The surface covered by this nanobody is mostly helical, with hydrophobic side chains at its center and loops bearing polar and acidic residues around the edge. It belongs to a DUF7660 family protein from an unclassified Pseudomonas, and the sequence shown may be a single domain of that protein.

Target: MDLQTLLHQVHDDQTFLRFARALMADKTAHSSESTEWQNDTVEGFLESAIAWAEDSDFGIGQGLQPSNPWQQFAVFLYCGKIYE

Starting nanobody: QVQLQESGGGLVQAGGSLRLSCAASGGFFRNYNVAWFRQAPGKAREFAAGIRSRDGSTDYEDSVKGRFTISRDNAKNTMYLQMNSLKPEDTAVYYCAAGLPLYTDFDPENPNRYYWGKGTQVTVSS

Residues are numbered sequentially along each chain, without an antibody numbering scheme. All structures and binding effects here are computed, and none has been measured. Each round mutates the template, meaning the best design so far, and is compared with it.

## Round 1: position 102

We begin with phenylalanine in place of Leu102, in the binder's CDR3. The leucine rests against the target's Leu7, Leu64 and Val75, and its backbone hydrogen-bonds to the target's His8.

Predicted binding is essentially unchanged, so the template stays. The ring keeps these contacts except for Leu7, while the binder's Leu100 gains contact with the target's Trp52. The small loss and gain may offset each other.

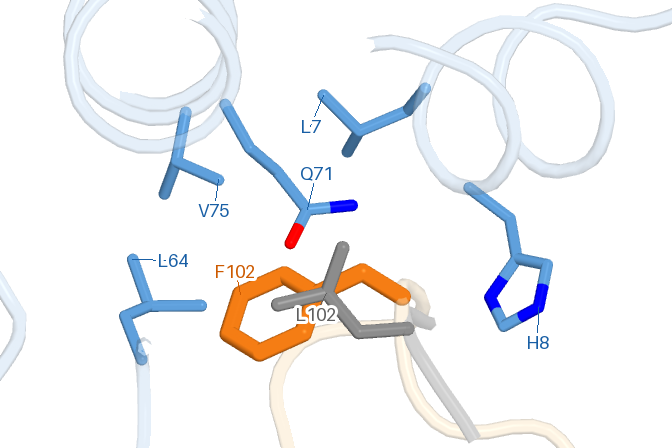
Phenylalanine in place of Leu102 near the target's Leu7, His8, Leu64 and Val75, with the old side chain gray, the new one orange and target residues blue. Each close-up shows one of several predicted models, with close polar atoms joined by dashes; a bond that most other predictions lack is treated as absent in the text.

## Round 2: positions 30, 102 and 115

Here the binder takes lysine in place of Arg30, valine in place of Leu102 and arginine in place of Tyr115. Arg30, in CDR1, forms a salt bridge with the target's Glu36, and Leu102 occupies the hydrophobic patch. Tyr115, in CDR3, hydrogen-bonds to the target's Gln62 and lies against its Tyr83.

This design is less likely to bind, by the model, and is dropped. No reliable pose emerges, so we can neither inspect new contacts nor single out a mutation.

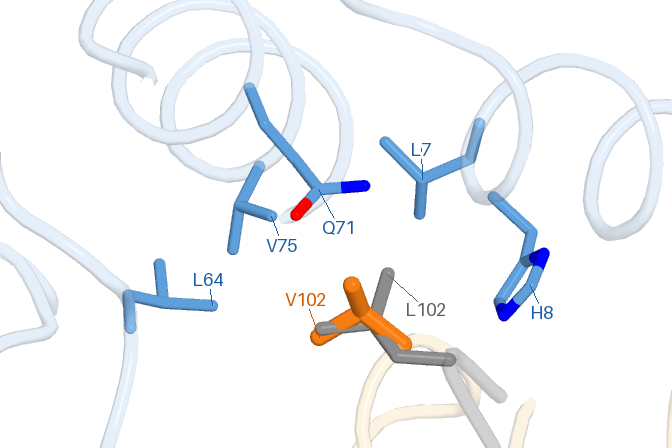
Valine in place of Leu102, with the target's Leu7, His8, Leu64, Gln71 and Val75.

## Round 3: position 102

Now valine in place of Leu102 is tried alone, at the spot bounded by the target's Leu7, His8, Leu64 and Val75.

Predicted binding is greatly improved, and this becomes the template. Valine keeps the leucine's contacts and adds the target's Gln71. The binder's Tyr103 gains a hydrogen bond to the backbone of target Leu64, and its Thr104 and Arg54 meet target His8 and Gln4, respectively. A compact side chain probably lets the loop seat more closely. Round 2's loss therefore seems to involve one or both of its other mutations.

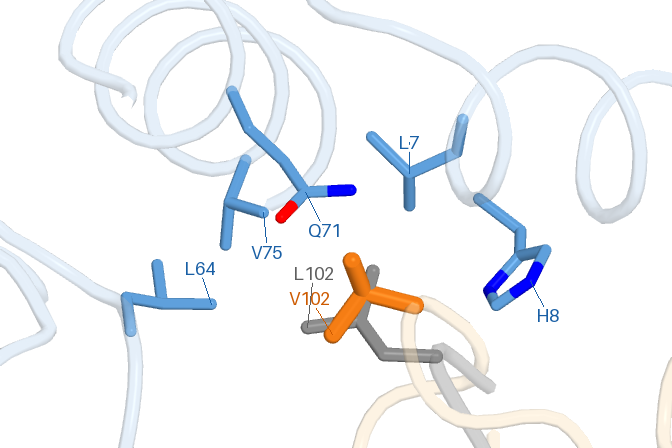
Valine in place of Leu102 among the target's Leu7, His8, Leu64, Gln71 and Val75.

## Round 4: positions 28, 29 and 104

The mutations are arginine in place of Phe28 and isoleucine in place of Phe29, both in CDR1, and isoleucine in place of Thr104 in CDR3. Phe28 leans on the target's Thr35 and Gln38, Phe29 has no lasting contact, and Thr104 touches the target's His8.

Predicted binding is about the same, and none is kept. Arg28 only grazes the target, Ile29 stays clear, and Ile104 touches target Gln4 as well as His8. The binder's Arg54 gains salt bridges to target Asp26 and Glu36, while Gln4 trades the binder's Ser53 and Arg54 for its Asn33. These exchanges may cancel.

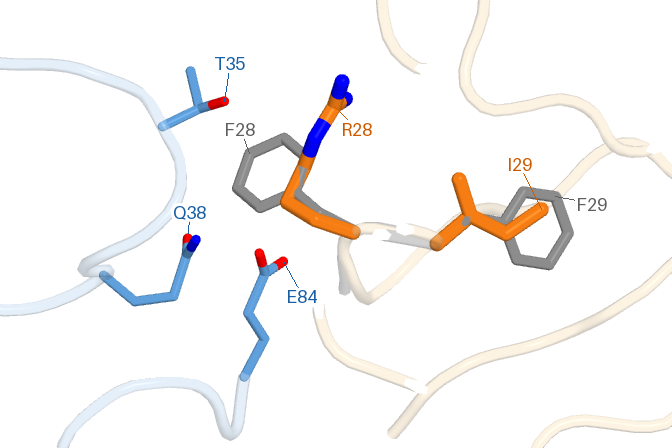
Arginine in place of Phe28 and isoleucine in place of Phe29, with the target's Thr35, Gln38 and Glu84.

## Round 5: positions 26, 101 and 102

Next come arginine in place of Gly26, histidine in place of Pro101 and threonine in place of Val102. Gly26, in CDR1, brushes the target's Glu84. Pro101 sits against the target's Gln4 and Tyr78, beside Val102 in the hydrophobic patch.

The model finds this design much less likely to bind, and the template stands. There is no dependable pose to examine. Losing proline's rigidity and adding polarity at the center could both matter, but the effects cannot be separated.

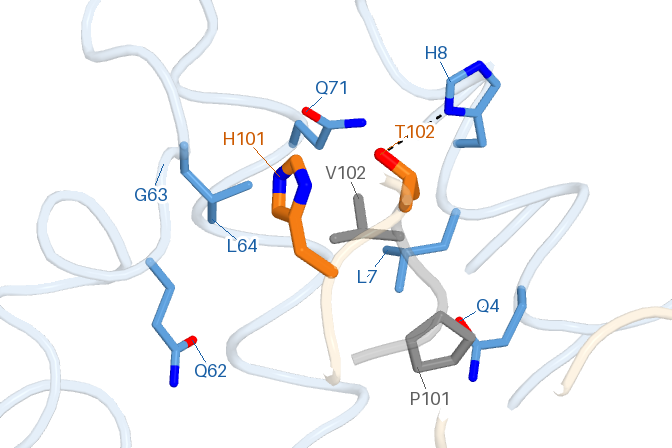
Threonine in place of Val102 and histidine in place of Pro101, near the target's Gln4, Leu7, His8, Leu64 and Gln71.

## Round 6: position 31

Consider arginine in place of Asn31, in CDR1. The asparagine hydrogen-bonds to the backbone of target Glu36, bonds through its own backbone to target Tyr78, and touches target Ile82.

Predicted binding is sharply reduced, so asparagine stays. Arginine bonds to the backbone of Thr35 and Glu36 and still touches Ile82, but the Tyr78 bond is gone. The binder's Phe28 and Arg30 also lose their packing against the target. The longer side chain probably displaces CDR1, costing more than its new bond returns.

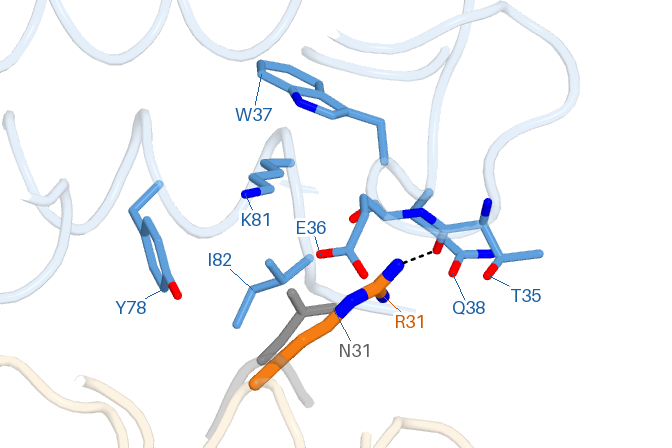
Arginine in place of Asn31, with the target's Thr35, Glu36, Gln38, Tyr78 and Ile82.

## Round 7: positions 52, 99 and 104

This round puts asparagine in place of Arg52 in the binder's CDR2, with valine in place of Gly99 and isoleucine in place of Thr104 in CDR3. Only Thr104 has a steady target contact, with His8.

Predicted binding is improved, and all three pass into the new template. Ile104 still touches His8, while Asn52 and Val99 have no persistent partner. The binder's Ser53 and Arg54 lose interactions with target Gln4, and its Asn112 stops packing against target Gln62. The contacts do not explain the gain. Valine might stiffen CDR3, but no mutation can take individual credit.

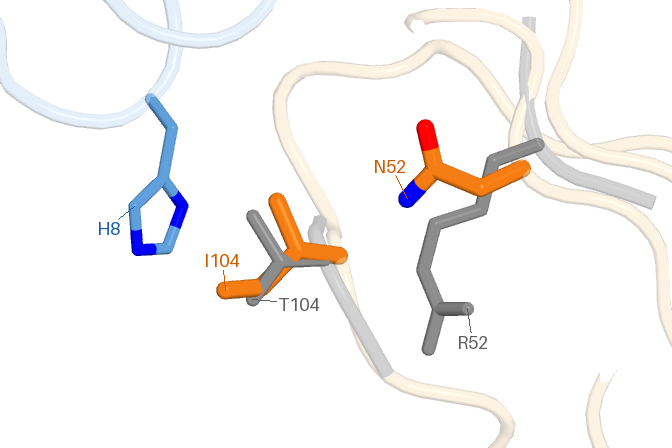
Isoleucine in place of Thr104 and asparagine in place of Arg52, with the target's His8.

## Round 8: position 29

We return to isoleucine in place of Phe29, now by itself. This CDR1 phenylalanine makes no regular contact with the target.

Predicted binding is effectively unchanged, and the template keeps Phe29. Isoleucine also stays off the target, suggesting that either hydrophobic residue serves here.

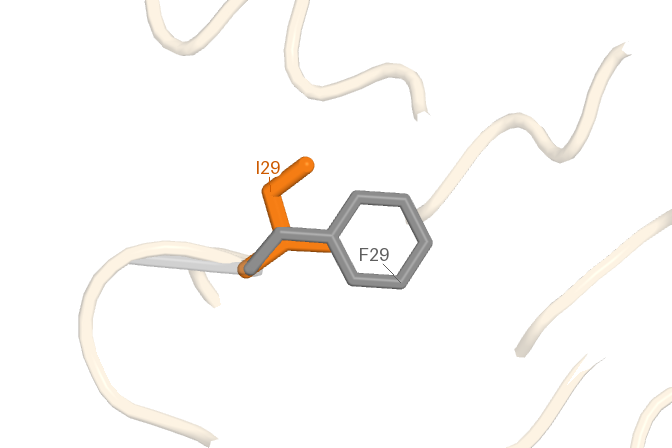
Isoleucine in place of Phe29, with no target residue near enough to be drawn.

## Round 9: positions 28, 103 and 113

The binder receives tyrosine in place of Phe28, aspartate in place of Tyr103 and leucine in place of Arg113. Phe28 touches the target's Gln38, and Arg113, in CDR3, grazes its Gln62. Tyr103 hydrogen-bonds to the target backbone at Gln62, Gly63 and Leu64, and also rests on Leu64.

The design is far less likely to bind, by the model, and is set aside. It yields no trustworthy pose. A short, charged aspartate seems unlikely to reproduce tyrosine's reach and packing, although the other mutations may contribute.

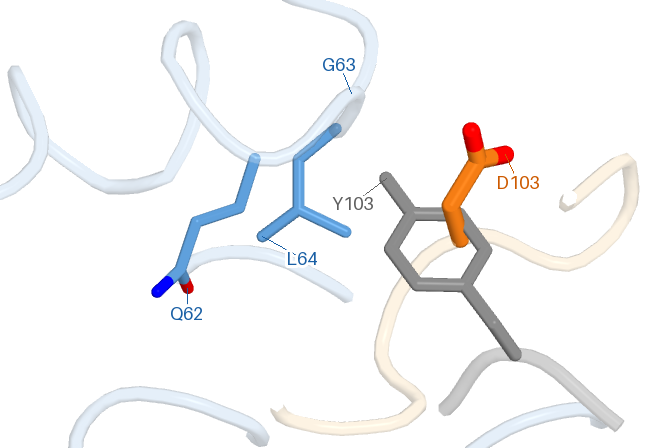
Aspartate in place of Tyr103, beside the target's Gln62, Gly63 and Leu64.

## Round 10: positions 28, 30 and 102

Here we have lysine in place of Phe28, serine in place of Arg30 and phenylalanine in place of Val102. The old residues meet the target at Gln38, Glu36 and the hydrophobic patch, respectively.

Predicted binding falls steeply, and the template is retained. Lys28 still touches Gln38, but Ser30 loses the salt bridge and Phe102 lacks the Gln71 contact. The binder's Asn31 loses its bond to target Tyr78, and its Tyr103 loses those to Gly63 and Leu64. Since phenylalanine only matched leucine in round 1, giving up valine probably accounts for part of the drop.

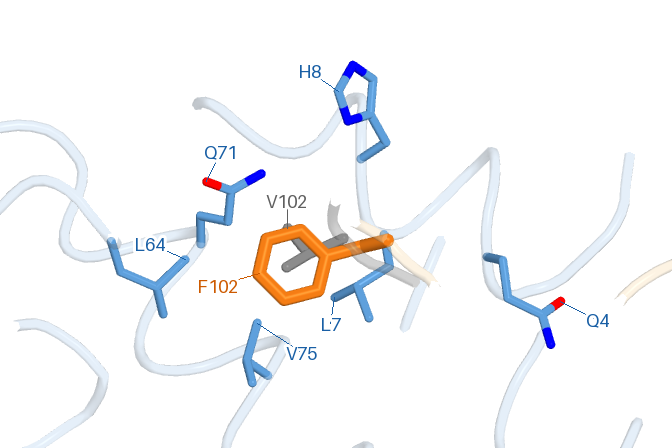
Phenylalanine in place of Val102, with the target's Leu7, His8, Leu64, Gln71 and Val75.

## Round 11: position 103

Phenylalanine in place of Tyr103 removes just a hydroxyl group, from the residue that hydrogen-bonds to the target backbone between Gln62 and Leu64.

Predicted binding is reduced, so tyrosine remains. The ring lies against the same stretch, but the hydrogen bonds disappear. This target loop apparently needs a polar partner for its exposed backbone as well as a surface to rest against.

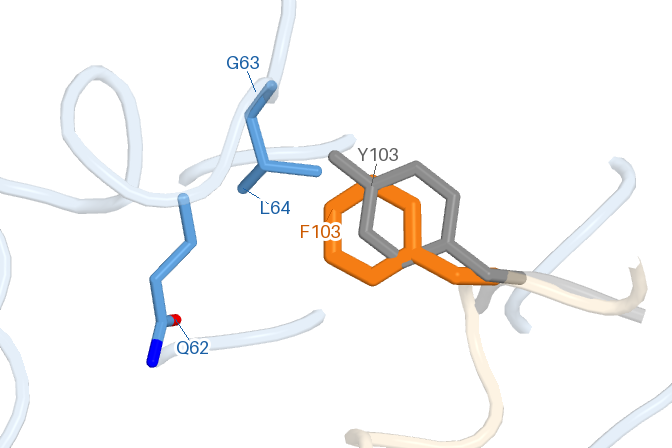
Phenylalanine in place of Tyr103, against the target's Gln62, Gly63 and Leu64.

## Round 12: positions 53, 100 and 113

The mutations are threonine in place of Ser53, tryptophan in place of Leu100 and leucine in place of Arg113. Ser53, in CDR2, and Arg113 merely skim the target's Gln4 and Gln62, respectively. Leu100, in CDR3, nestles against the target's Trp52, Tyr78 and Cys79.

By the model, binding is much less likely, and nothing carries forward. No convincing pose is found. Tryptophan may be too bulky for the leucine's space, though Leu113, also present in round 9, is another suspect.

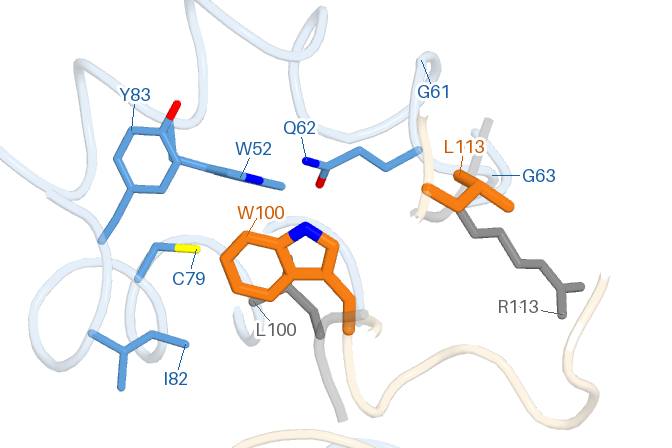
Tryptophan in place of Leu100 and leucine in place of Arg113, near the target's Trp52, Gln62, Cys79, Ile82 and Tyr83.

## Round 13: position 102

Isoleucine in place of Val102 adds one carbon to a residue touching the target's Leu7, Leu64, Gln71 and Val75 and bonded through its backbone to His8.

Predicted binding is greatly reduced, and valine stays. Isoleucine touches His8 but loses the hydrogen bond to it, along with the Val75 contact. The binder's Tyr103 also stops packing on Leu64. Leucine and phenylalanine kept the His8 bond, so size alone is an incomplete explanation. Extra length on a rigid, beta-branched side chain may be what shifts the loop.

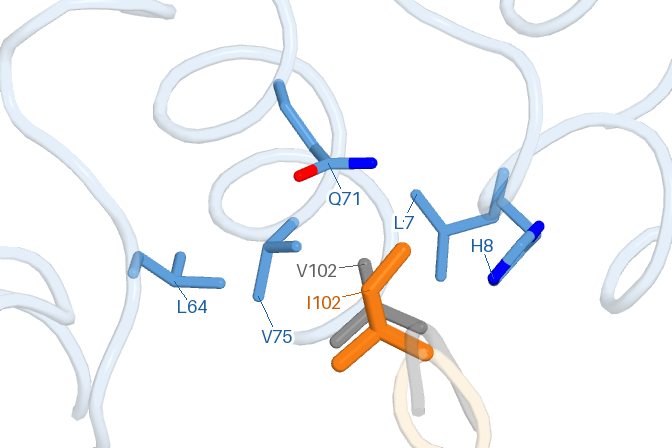
Isoleucine in place of Val102 among the target's Leu7, His8, Leu64, Gln71 and Val75.

## Round 14: position 102

Threonine in place of Val102 exchanges a methyl for a hydroxyl within the same patch of target Leu7, Leu64, Gln71 and Val75.

The model rates this design less likely to bind, leaving the template as it is. Threonine keeps Leu7, Val75 and the backbone bond to His8, and it hydrogen-bonds to Gln71, but it loses Leu64. The new bond probably does not repay the cost of stripping water from a hydroxyl in hydrophobic surroundings.

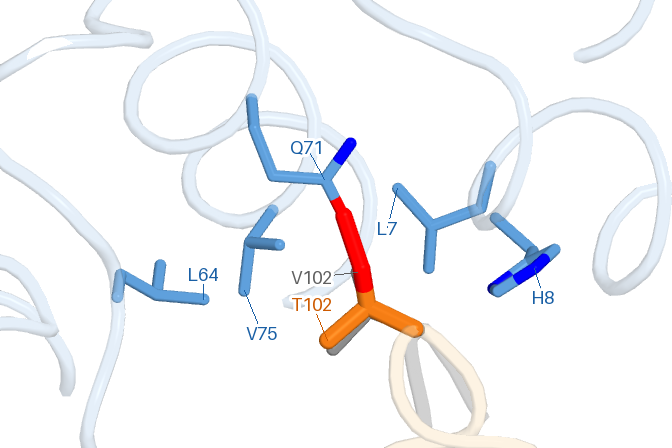
Threonine in place of Val102, with the target's Leu7, His8, Leu64, Gln71 and Val75.

## Round 15: positions 103, 112 and 115

CDR3 takes leucine in place of Tyr103, serine in place of Asn112 and glycine in place of Tyr115. All the old residues hydrogen-bond to one region of the target: Tyr103 to the backbone from Gln62 to Leu64, Asn112 to the backbone of Gly61, and Tyr115 to Gln62.

Predicted binding is strongly reduced, and the design is discarded. Its pose is too uncertain to interpret. Removing these polar anchors together is a plausible cause, consistent with round 11.

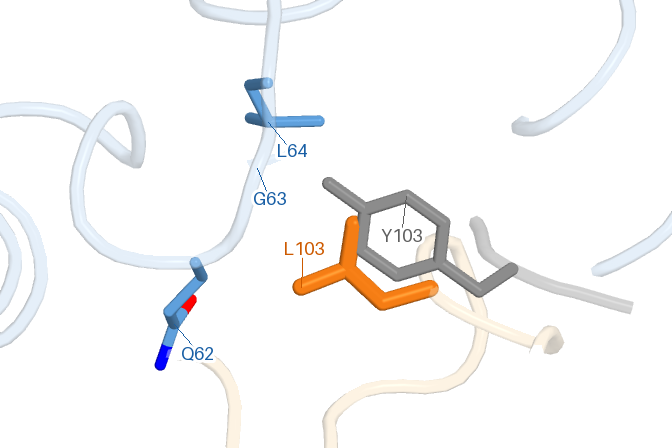
Leucine in place of Tyr103, beside the target's Gln62, Gly63 and Leu64.

## Round 16: positions 27, 54 and 100

Next are histidine in place of Gly27, histidine in place of Arg54 and valine in place of Leu100. Gly27, in CDR1, brushes the target's Gln38 and Glu84, and Arg54, in CDR2, touches its Asp2. Leu100 lies against target Trp52, Tyr78 and Cys79.

Predicted binding is reduced, so the template holds. His27 meets target Tyr83 and bonds to the backbone of Glu84, and His54 keeps Asp2. Val100 leaves the leucine's partners for target Gln62. Among other shifts, the binder's Gln1 loses Tyr83 and its Asn31 loses the Tyr78 bond. Valine may be too short here, though this round does not isolate it.

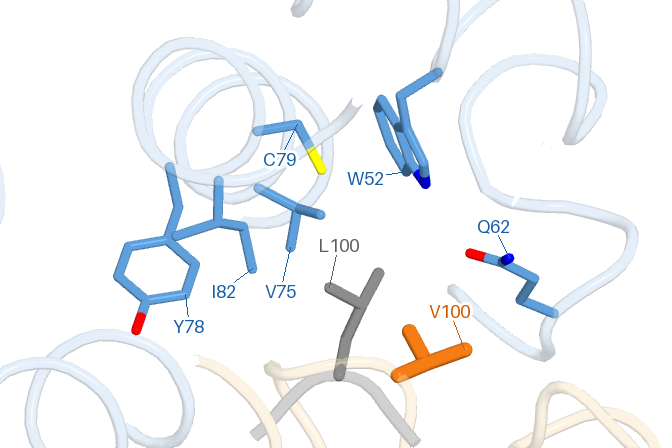
Valine in place of Leu100, with the target's Trp52, Gln62, Tyr78 and Cys79.

## Round 17: position 100

Isoleucine in place of Leu100 moves the branch point of the side chain facing the target's Trp52, Tyr78 and Cys79.

Predicted binding is about level, and leucine is kept. Isoleucine holds Trp52 and Tyr78 and exchanges Cys79 for Val75, while the binder's Tyr103 gains packing on target Gly63. This site seems to accept either shape at this size.

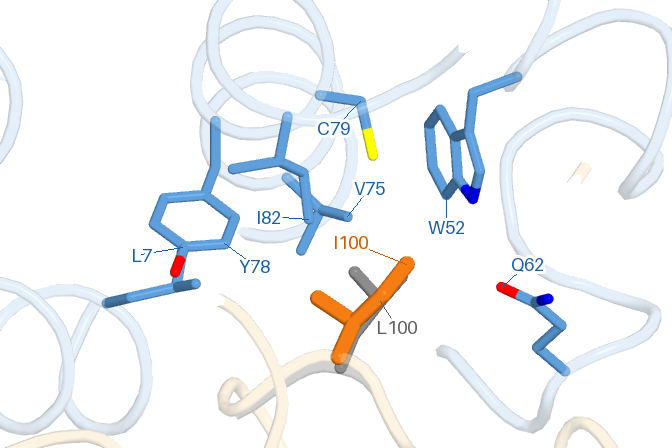
Isoleucine in place of Leu100, with the target's Trp52, Val75, Tyr78 and Cys79.

## The resulting design

The best design is the template from round 7, carrying Asn52, Val99, Val102 and Ile104. Its predicted binding is greatly improved over the start, and its interface is modelled with confidence.

Final nanobody: QVQLQESGGGLVQAGGSLRLSCAASGGFFRNYNVAWFRQAPGKAREFAAGINSRDGSTDYEDSVKGRFTISRDNAKNTMYLQMNSLKPEDTAVYYCAAVLPVYIDFDPENPNRYYWGKGTQVTVSS

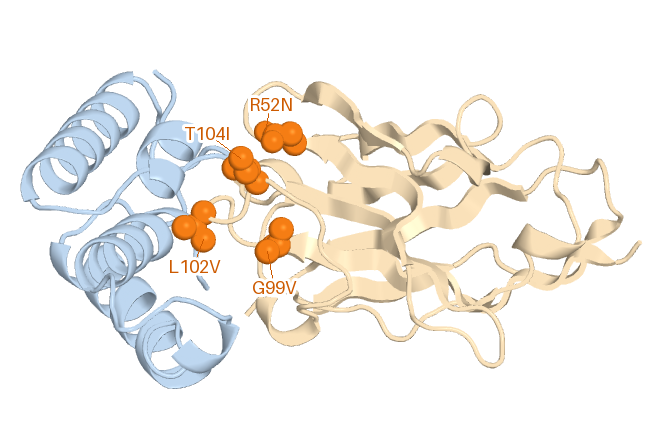
The whole final complex, with the target pale blue, the binder pale orange and side chains that differ from the start as orange spheres.

## What this target wants

The predictions favor a closely fitted CDR3. At binder position 102, facing the target's Leu7, Leu64, Gln71 and Val75, they prefer small, nonpolar valine, with its backbone bonded to His8. Larger or polar replacements fare worse. At binder position 100, leucine or isoleucine suits the target's Trp52 and Tyr78. Binder position 103 calls for tyrosine, whose hydroxyl appears to anchor the target backbone from Gln62 to Leu64.

Around this center, the predictions favor keeping the binder's Asn31 near target Tyr78 and Ile82, where arginine should be avoided. The binder's Arg30, Pro101, Asn112 and Tyr115 also seem worth preserving, although they were changed only in combination, and Asn52, Val99 and Ile104 are supported only as a set. Above all, the predictions warn against gaining a hydrogen bond at the expense of the packing around it.